User: The target is the antitoxin SocA-like Panacea domain-containing protein from Psittacicella hinzii, and the binder is an 82-residue minibinder. Here are both chains.
Target: MEEKYVFNDIDTLVTYLHSLQSNMSALQLQKSLYFLYALYVGMYYNSTQIAELGGEFYPDELFKADFEAWMYGPVIKEVLFKFQSNPNFYQDNLESPEYKTFISELTQKTYGKHVLKFVKDVFKDIVAKSDFMLVERSKKDPAWQKAFKAEDKTMSNELIIKQYLKIFRKS
Starting design: MFSGMSISELIDEIFGDIVDSEEDPFRLLEEFADASDDGLSEEEKAAAKQFFSEMIERFRKTVARSGNPTNLAYLERIRRAR

Predicted complex (target, then binder):
Amino acid sequence: MEEKYVFNDIDTLVTYLHSLQSNMSALQLQKSLYFLYALYVGMYYNSTQIAELGGEFYPDELFKADFEAWMYGPVIKEVLFKFQSNPNFYQDNLESPEYKTFISELTQKTYGKHVLKFVKDVFKDIVAKSDFMLVERSKKDPAWQKAFKAEDKTMSNELIIKQYLKIFRKS
Amino acid sequence: MFSGMSISELIDEIFGDIVDSEEDPFRLLEEFADASDDGLSEEEKAAAKQFFSEMIERFRKTVARSGNPTNLAYLERIRRAR
Repeated sequence: MEEKYVFNDIDTLVTYLHSLQSNMSALQLQKSLYFLYALYVGMYYNSTQIAELGGEFYPDELFKADFEAWMYGPVIKEVLFKFQSNPNFYQDNLESPEYKTFISELTQKTYGKHVLKFVKDVFKDIVAKSDFMLVERSKKDPAWQKAFKAEDKTMSNELIIKQYLKIFRKS
Repeated sequence: MFSGMSISELIDEIFGDIVDSEEDPFRLLEEFADASDDGLSEEEKAAAKQFFSEMIERFRKTVARSGNPTNLAYLERIRRAR
């Protein structure tokens, strides 16, 4: 079966990010999730139709994203609230058999090592940026701007995908 | 966009329009300190408080390395205005 998402549980992705940097701020976590999602779809969406990838399969999306447009930029509120209310969850989850098995199985997939390298490299670069750069850049995206002005703050994943495909597929 | 660009080059492309000046973080933080929280849920208010506190603290470290006491005092006034 072709997977639609690389990570079927966002807590697994956040646990992996925690393994890379255990002292993330809540802001850094939220901006990392946004730019990981956006850059991933820009690079890999409909991967088998991309000649530059040699026809290799990648899941269309990194995870099932539920972004809302907040004043500080895009937020996945489920993740934010867990990060605040249960600050030890991700440290404890590093040792869970479910996490370890998922990462091990992911590395055995043909795309898995490439995606884990993508996640690591993007994350390291994003958290190295100032909070100002992260917030300001995320608020320039049309998906954020549209949702922020609407009553429903839900960001359109289709619009994020469309915009980032345009950036990566310039003619 | 060629698939041959490194991850770092792609990120530089995405962020290429953003100016990282010392004055812009102060203006952004003032904007956040002055922002109305009318219509926000209690969870949204708590999140905004946390984000603001994190941004202030991380920026304070940058300002402290410059050694400018006027900027440190200004940052403290912004923090207290929230």
How does the starting design sit on the target?

Reply: Three binder helices lie across a largely greasy surface edged with charge. On helix 1, I14 and F15 meet target residues F35, L39, M133, L134 and R137. Helix 2 rests on F132, and its F32 reaches M71 and Y72. On helix 3, F51 fills a pocket formed by A26, L27, Q30, Y72, V75 and L80, while R58 makes a salt bridge with D131. All structures and binding outcomes here are computed, not measured, so they are predictions rather than experimental findings.

User: The starting design is the first parent. Trial 1 combines D20Y/A47G/Q50H/F51N: D20 is in a loop, the rest on helix 3. How does it fare?

Reply: It is a far poorer predicted binder, so the parent stays. F51 loses nearly its whole pocket, since N51 touches only Y72. Y20 gives up the hydrogen bond to target S130, and G47 merely grazes W70, where A47 also reached L80. H50 keeps its hydrogen bond to Q84. A small polar side chain in a greasy pocket is a likely contributor.

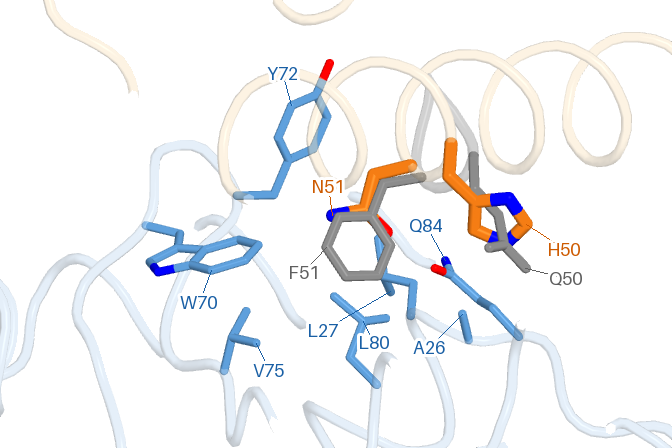
Close-up of F51N and Q50H, with the old side chains in gray, the new ones in orange and target residues A26, L27, W70, Y72, V75, L80 and Q84 in blue. Dashes in these pictures mark polar contacts in a single prediction; some don't hold up in repeat predictions, and the text doesn't count them.

User: Trial 2 makes M1S/D24R/L28V, at the N-terminus and on helix 2. What changes?

Reply: Predicted affinity rises, and all three substitutions carry forward into a new parent. D24 packs on target F132; R24 instead forms a salt bridge with E136. V28 keeps F132 but drops V135, and residue 1 has only glancing contacts either way. Swapping an acid for a base near acidic E136 plausibly helps, though the three changes aren't separated.

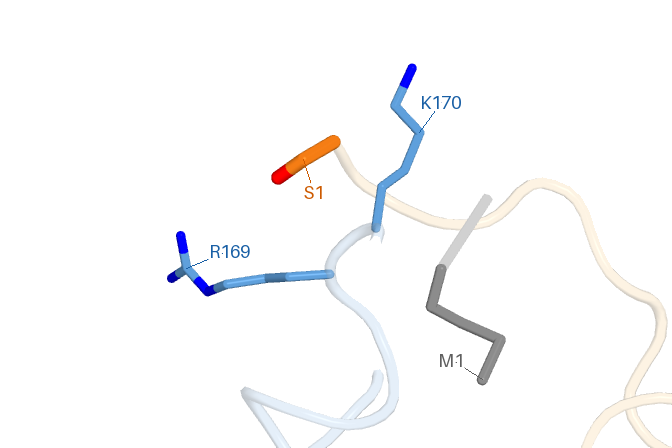
Close-up of M1S beside target residues R169 and K170.

User: Trial 3 puts S1G/F2L/E44F/F51D into this parent. F2 is near the N-terminus, E44 and F51 on helix 3. Does it hold up?

Reply: No, the modelled interaction gets much weaker, and the parent is kept. In the parent, F2 packs on I50 and E52, E44 pairs with K77, and F51 sits in its pocket. The model gives no reliable placement for the new version, so its contacts can't be read. A charged D51 in place of a buried aromatic ring probably costs a good deal.

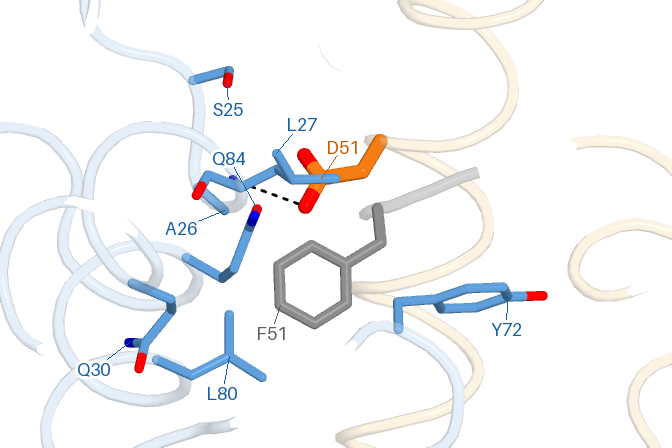
Close-up of F51D, with target residues S25, A26, L27, Q30, Y72, L80 and Q84.

User: Trial 4 tests I18D/E31V/A35I/R58T. I18 and A35 are in loops, E31 on helix 2, R58 on helix 3. What is the result?

Reply: Predicted affinity falls, and the parent stands. I18 packs on M133, E136, R137 and K140, but D18 has no lasting contact. T58 replaces the salt bridge to D131 with a hydrogen bond. I35 still packs on M71, and residue 31 contributes little before or after. Losing a greasy contact and a charge pair together may explain the drop.

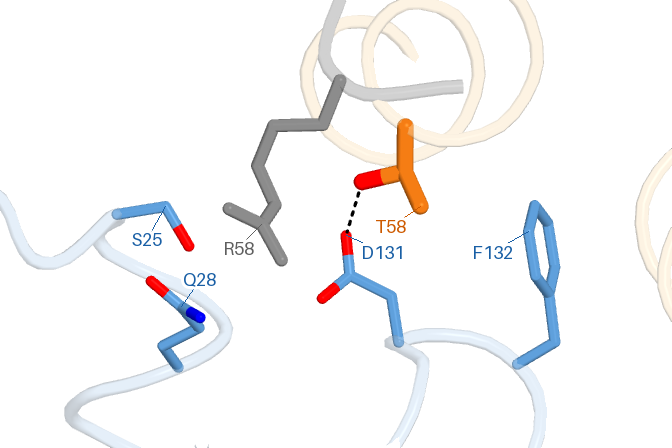
Close-up of R58T, with target residues S25, Q28, D131 and F132.

User: Trial 5 makes R24H/E44S/A47L/R58F, one change on helix 2 and three on helix 3. How does it compare?

Reply: It is a far poorer predicted binder than the parent, which remains. Three salt bridges vanish: R24 with E136, E44 with K77, and R58 with D131. L47 is larger than alanine yet touches only F81, no longer W70 or L80. The lost charge pairs are the likeliest shared cause.

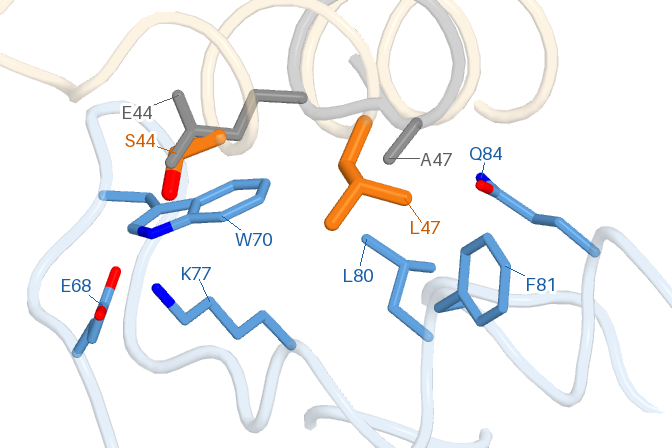
Close-up of A47L and E44S, with target residues E68, W70, K77, L80, F81 and Q84.

User: Trial 6 is I14M/F32Q/A48Q/R58W, one substitution on helix 1, one on helix 2 and two on helix 3. What do the predictions say?

Reply: The modelled interaction weakens sharply, and nothing is carried forward. I14 packs on F35 and L39, F32 on M71 and Y72, and R58 pairs with D131; A48 has only light contact. The new pose is too uncertain to show what replaces them. Polar Q32 beside greasy M71 and an uncharged W58 beside D131 both look unfavorable.

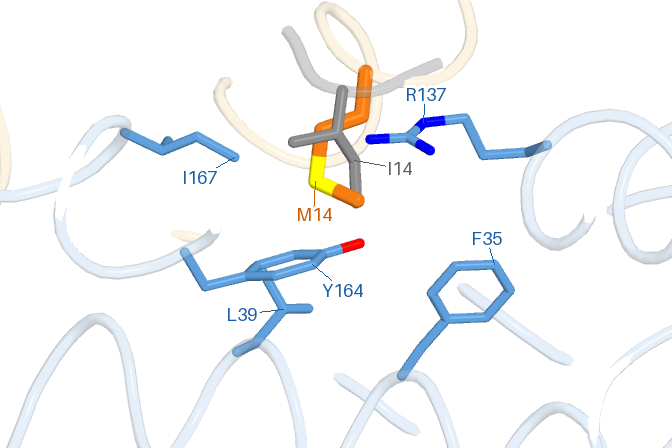
Close-up of I14M, with target residues F35, L39, R137, Y164 and I167.

User: Trial 7 tries S1M/I18L/R24E/V28L, which returns positions 1 and 28 to their starting residues. Does that matter?

Reply: Predicted affinity is about the same, so the parent isn't replaced. L18 keeps M133, E136 and R137 but misses K140. E24 now faces E136 with like charge, while L28 regains V135. Extra greasy contact may offset the poor charge match, so the R24 salt bridge can't be called essential.

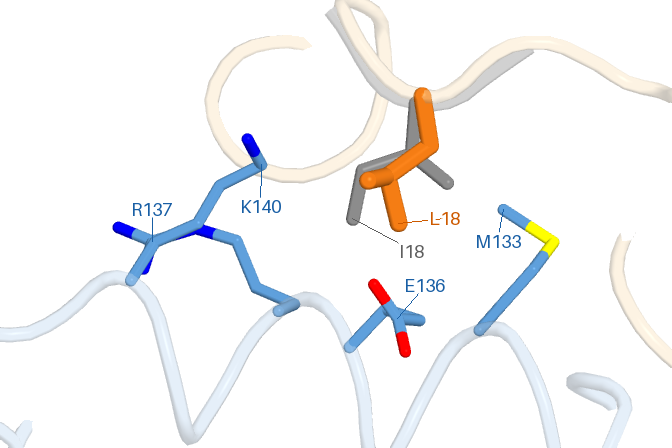
Close-up of I18L, with target residues M133, E136, R137 and K140.

User: Trial 8 is F15I/F32M/E54V/R58K. F15 is on helix 1, F32 on helix 2, E54 and R58 on helix 3. Which way does it go?

Reply: Predicted affinity falls steeply, and the parent stays. I15 loses I126 and K129, M32 trades M71 for V135, and V54 drops E54's hydrogen bond to the backbone of A26. K58 keeps the salt bridge to D131 but not the packing on Q28. New salt bridges from D12 and R27 don't rescue it. Smaller or non-aromatic side chains probably fill the F15 and F32 sites less well.

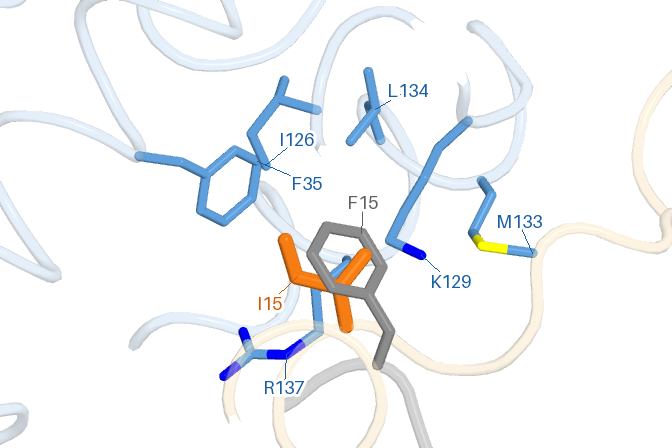
Close-up of F15I, with target residues F35, I126, K129, M133, L134 and R137.

User: Trial 9 puts two tryptophans on helix 1, with I14W/F15W/I18D/P25L. P25 starts helix 2. What happens?

Reply: This is a far poorer predicted binder, and the parent is unchanged. W14 actually touches more of the target, adding Y164, I167 and F168, and D18 gains a salt bridge with K140. But W15 loses F35 and I126, and R24 loses its pairing with E136. L25 still packs on F132. Two bulky rings side by side may fit poorly, though the contacts don't prove it.

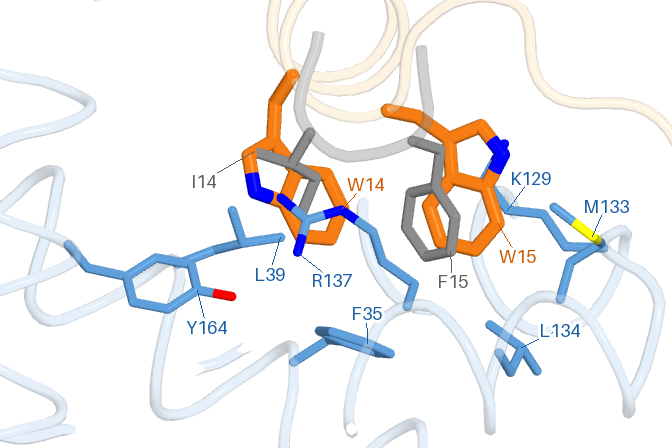
Close-up of I14W and F15W, with target residues F35, L39, K129, M133, L134, R137 and Y164.

User: Trial 10 makes F32M/E44N/F59M, on helix 2 and helix 3. Is it an improvement?

Reply: It isn't; the modelled interaction is much weaker and the parent holds. M32 again gives up M71 for V135. N44 still packs on W70 but can't form the salt bridge with K77, and M59 loses F59's contact with F132. Removing two aromatic rings and a charge likely adds up.

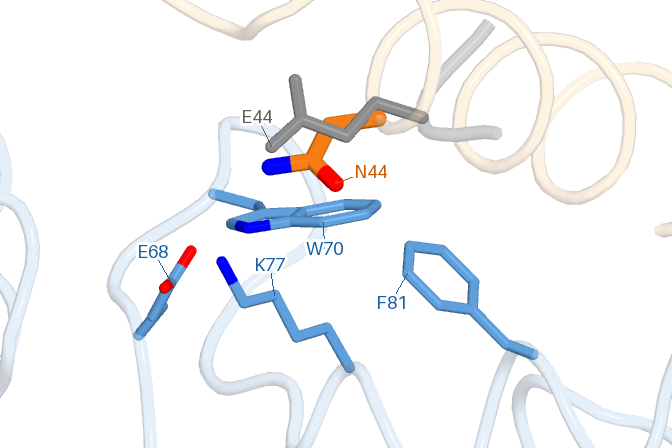
Close-up of E44N, with target residues E68, W70, K77 and F81.

User: Trial 11 combines R24K/V28H/A47L/F52W, two on helix 2 and two on helix 3. What is predicted?

Reply: Predicted affinity drops by a large margin, so the parent remains. Many contacts survive or grow: K24 still pairs with E136, H28 reaches E136 as well as F132, and W52 packs on Y72, which F52 only brushes. L47 swaps W70 for Q84. The contacts don't account for so large a loss; added bulk on helix 3 is one possibility.

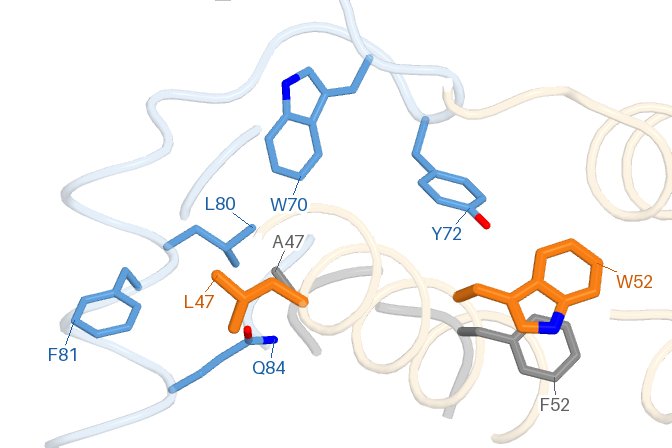
Close-up of A47L and F52W, with target residues W70, Y72, L80, F81 and Q84.

User: Trial 12 is V28T/A47Q/F51L/E54P, one on helix 2 and three on helix 3. How does the parent compare?

Reply: The parent is by far the better predicted binder and is retained. Its F51 fills the pocket around A26, L27 and L80, and E54 hydrogen-bonds to the A26 backbone. The substituted design has no dependable pose to compare. P54 is the clearest suspect, since proline tends to disrupt a helix and lacks the acid group.

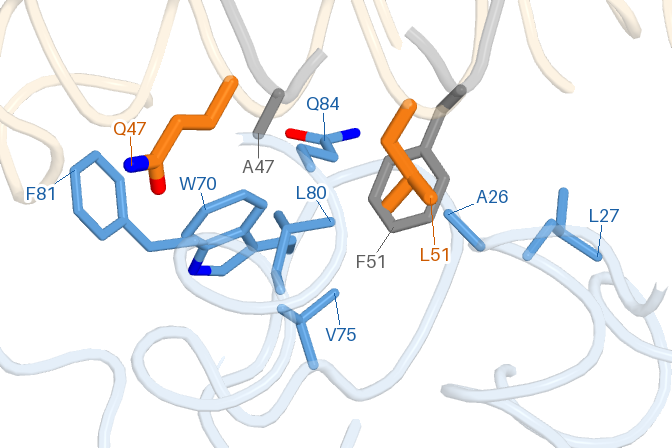
Close-up of F51L and A47Q, with target residues A26, L27, W70, V75, L80, F81 and Q84.

User: Trial 13 makes I14L/F15Q/V28F/E43F, two on helix 1 and one on each other helix. What is the outcome?

Reply: Predicted affinity falls heavily, and the parent stays in place. L14 keeps R137 but loses F35 and L39, while Q15 retains only M133 from F15's six contacts. F28 regains V135 and F43 adds K77 and L80, without making up the difference. Polar Q15 in a greasy site is a reasonable explanation.

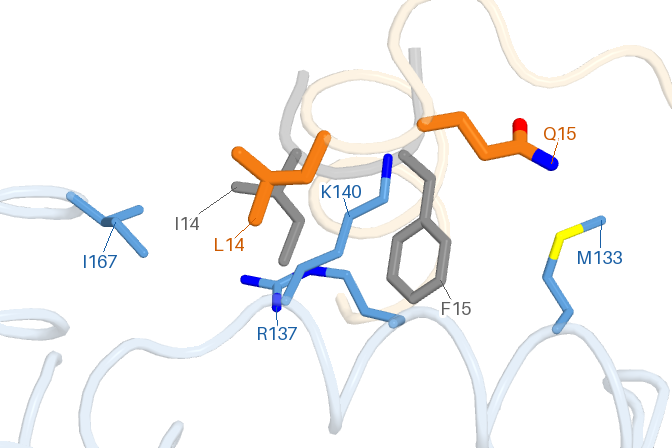
Close-up of F15Q and I14L, with target residues M133, R137, K140 and I167.

User: Trial 14 tests L29I on helix 2 with E44Y/F51M on helix 3. Does the milder pocket change pass?

Reply: It is a poorer predicted binder, so the parent is kept. M51 stays on A26, L27, W70, Y72 and L80 but loses Q30 and V75. Y44 packs on W70 without the salt bridge to K77, and I29 keeps F132. A flexible, non-aromatic M51 and the missing charge may both contribute.

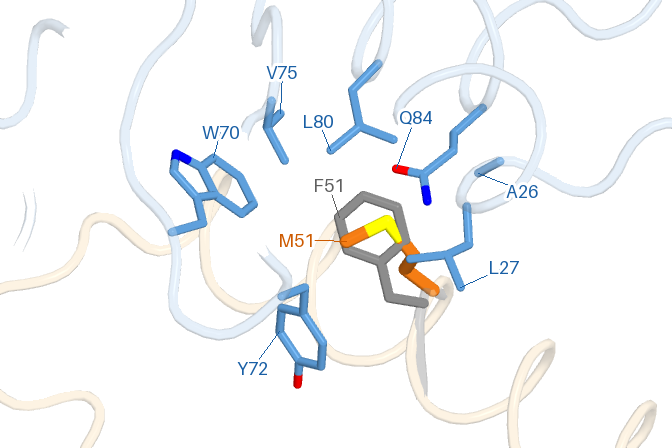
Close-up of F51M, with target residues A26, L27, W70, Y72, V75, L80 and Q84.

User: Trial 15 is I18Y/P25G/A47G/Q50L, touching a loop, the start of helix 2 and helix 3. Where does it land?

Reply: The modelled interaction gets stronger, and all four substitutions join the parent. Y18 keeps M133 and E136 and adds a hydrogen bond to E136. L50 still packs on A26 and Q84, while G25 and G47 have only slight contact. An aromatic ring that can also hydrogen-bond plausibly suits the mixed surface at 18, but the lost contacts at 25 and 47 leave the gain partly unexplained.

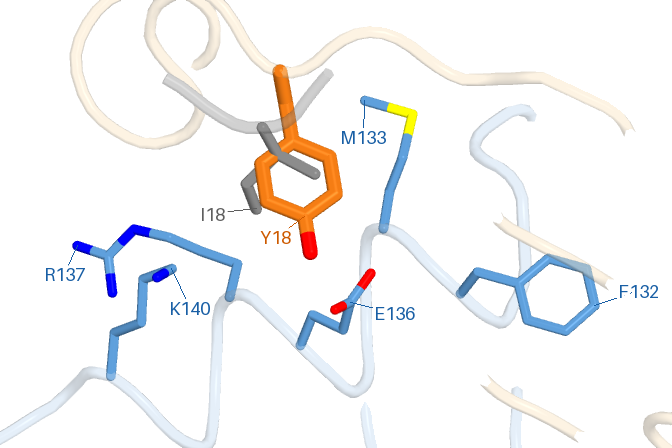
Close-up of I18Y, with target residues F132, M133, E136, R137 and K140.

User: Against this new parent, trial 16 makes L10I/F32L/F52H, one on each helix. What follows?

Reply: Predicted affinity falls, and the new parent stands. I10 keeps F168 but loses M43. L32 holds only Y72, where F32 also packs on M71 and V135. H52 gains a hydrogen bond to Y72, which evidently isn't enough. The smaller, non-aromatic L32 likely covers less greasy surface.

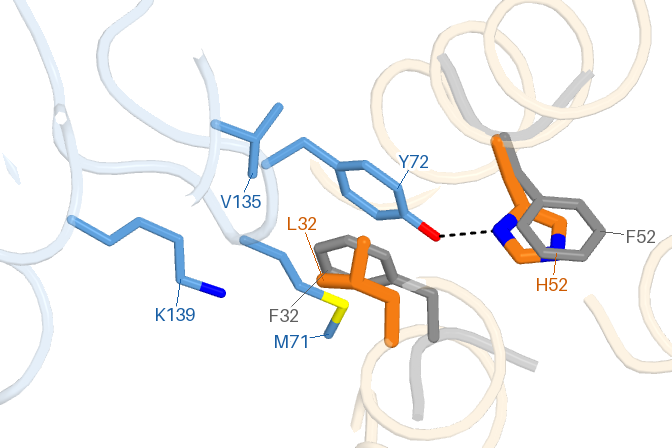
Close-up of F32L and F52H, with target residues M71, Y72, V135 and K139.

User: Trial 17 tries tyrosine twice, in I14Y/D20T/F51Y, on helix 1, a loop and helix 3. Does it fit?

Reply: It is a far poorer predicted binder, and the parent is unchanged. Y14 adds F168 and hydrogen bonds to R137 and Y164, and T20 keeps its hydrogen bond to S130. Y51 gains Q30 but loses L80. The contact list doesn't explain the size of the fall; tyrosine's added polar group may sit badly in greasy surroundings.

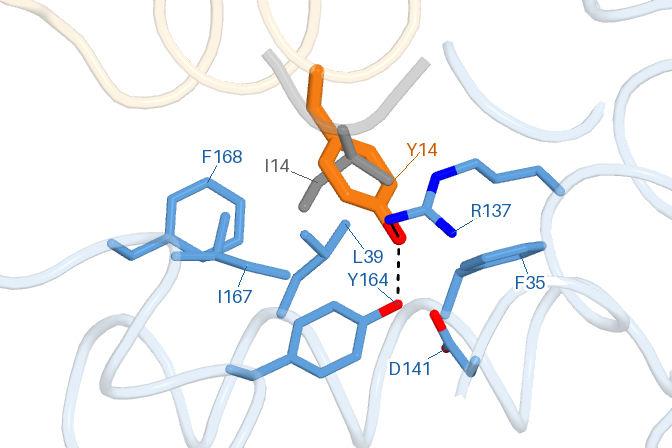
Close-up of I14Y, with target residues F35, L39, R137, D141, Y164, I167 and F168.

User: Which design is the overall best?

Reply: The parent from trial 15 is. It differs from the start by M1S/I18Y/D24R/P25G/L28V/A47G/Q50L and is a better predicted binder than the starting design.
Final design: SFSGMSISELIDEIFGDYVDSEERGFRVLEEFADASDDGLSEEEKAGAKLFFSEMIERFRKTVARSGNPTNLAYLERIRRAR

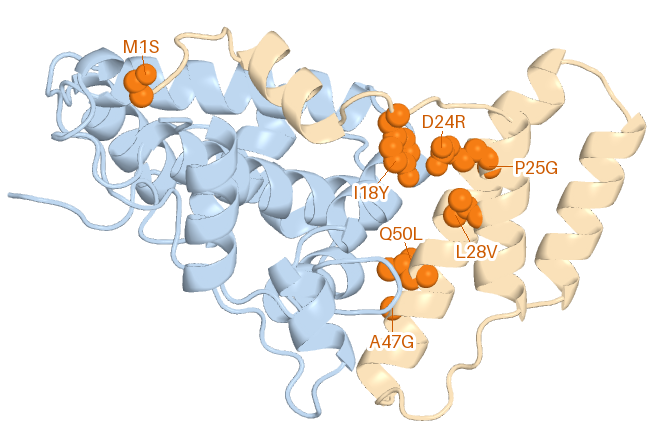
The whole final complex, with the target in pale blue, the binder in pale orange and the side chains that differ from the start as orange spheres.

User: So what does this target want from a binder?

Reply: The predictions favor aromatic side chains in the greasy sites: F51 against A26, L27, Y72, V75 and L80; F15 against F35, M133 and L134; and F32 against M71 and Y72. Every replacement tried there accompanies a loss, including leucine and methionine at 51. I14 looks equally particular, with leucine, methionine, tryptophan and tyrosine all in losing trials. Around this core, matched charge is favored: R58 facing D131 and E44 facing K77. R24 facing E136 appears in both improved designs, but glutamate there comes through one trial with little change. Position 18 favors tyrosine, tolerates leucine and fares poorly as aspartate. Position 47 seems to want something small, although glycine appears in both a gain and a loss. Best avoided are polar or charged residues in the pockets, and extra bulk added just because it makes more contacts. Since every trial combines substitutions, these are leanings, not proven effects of single residues.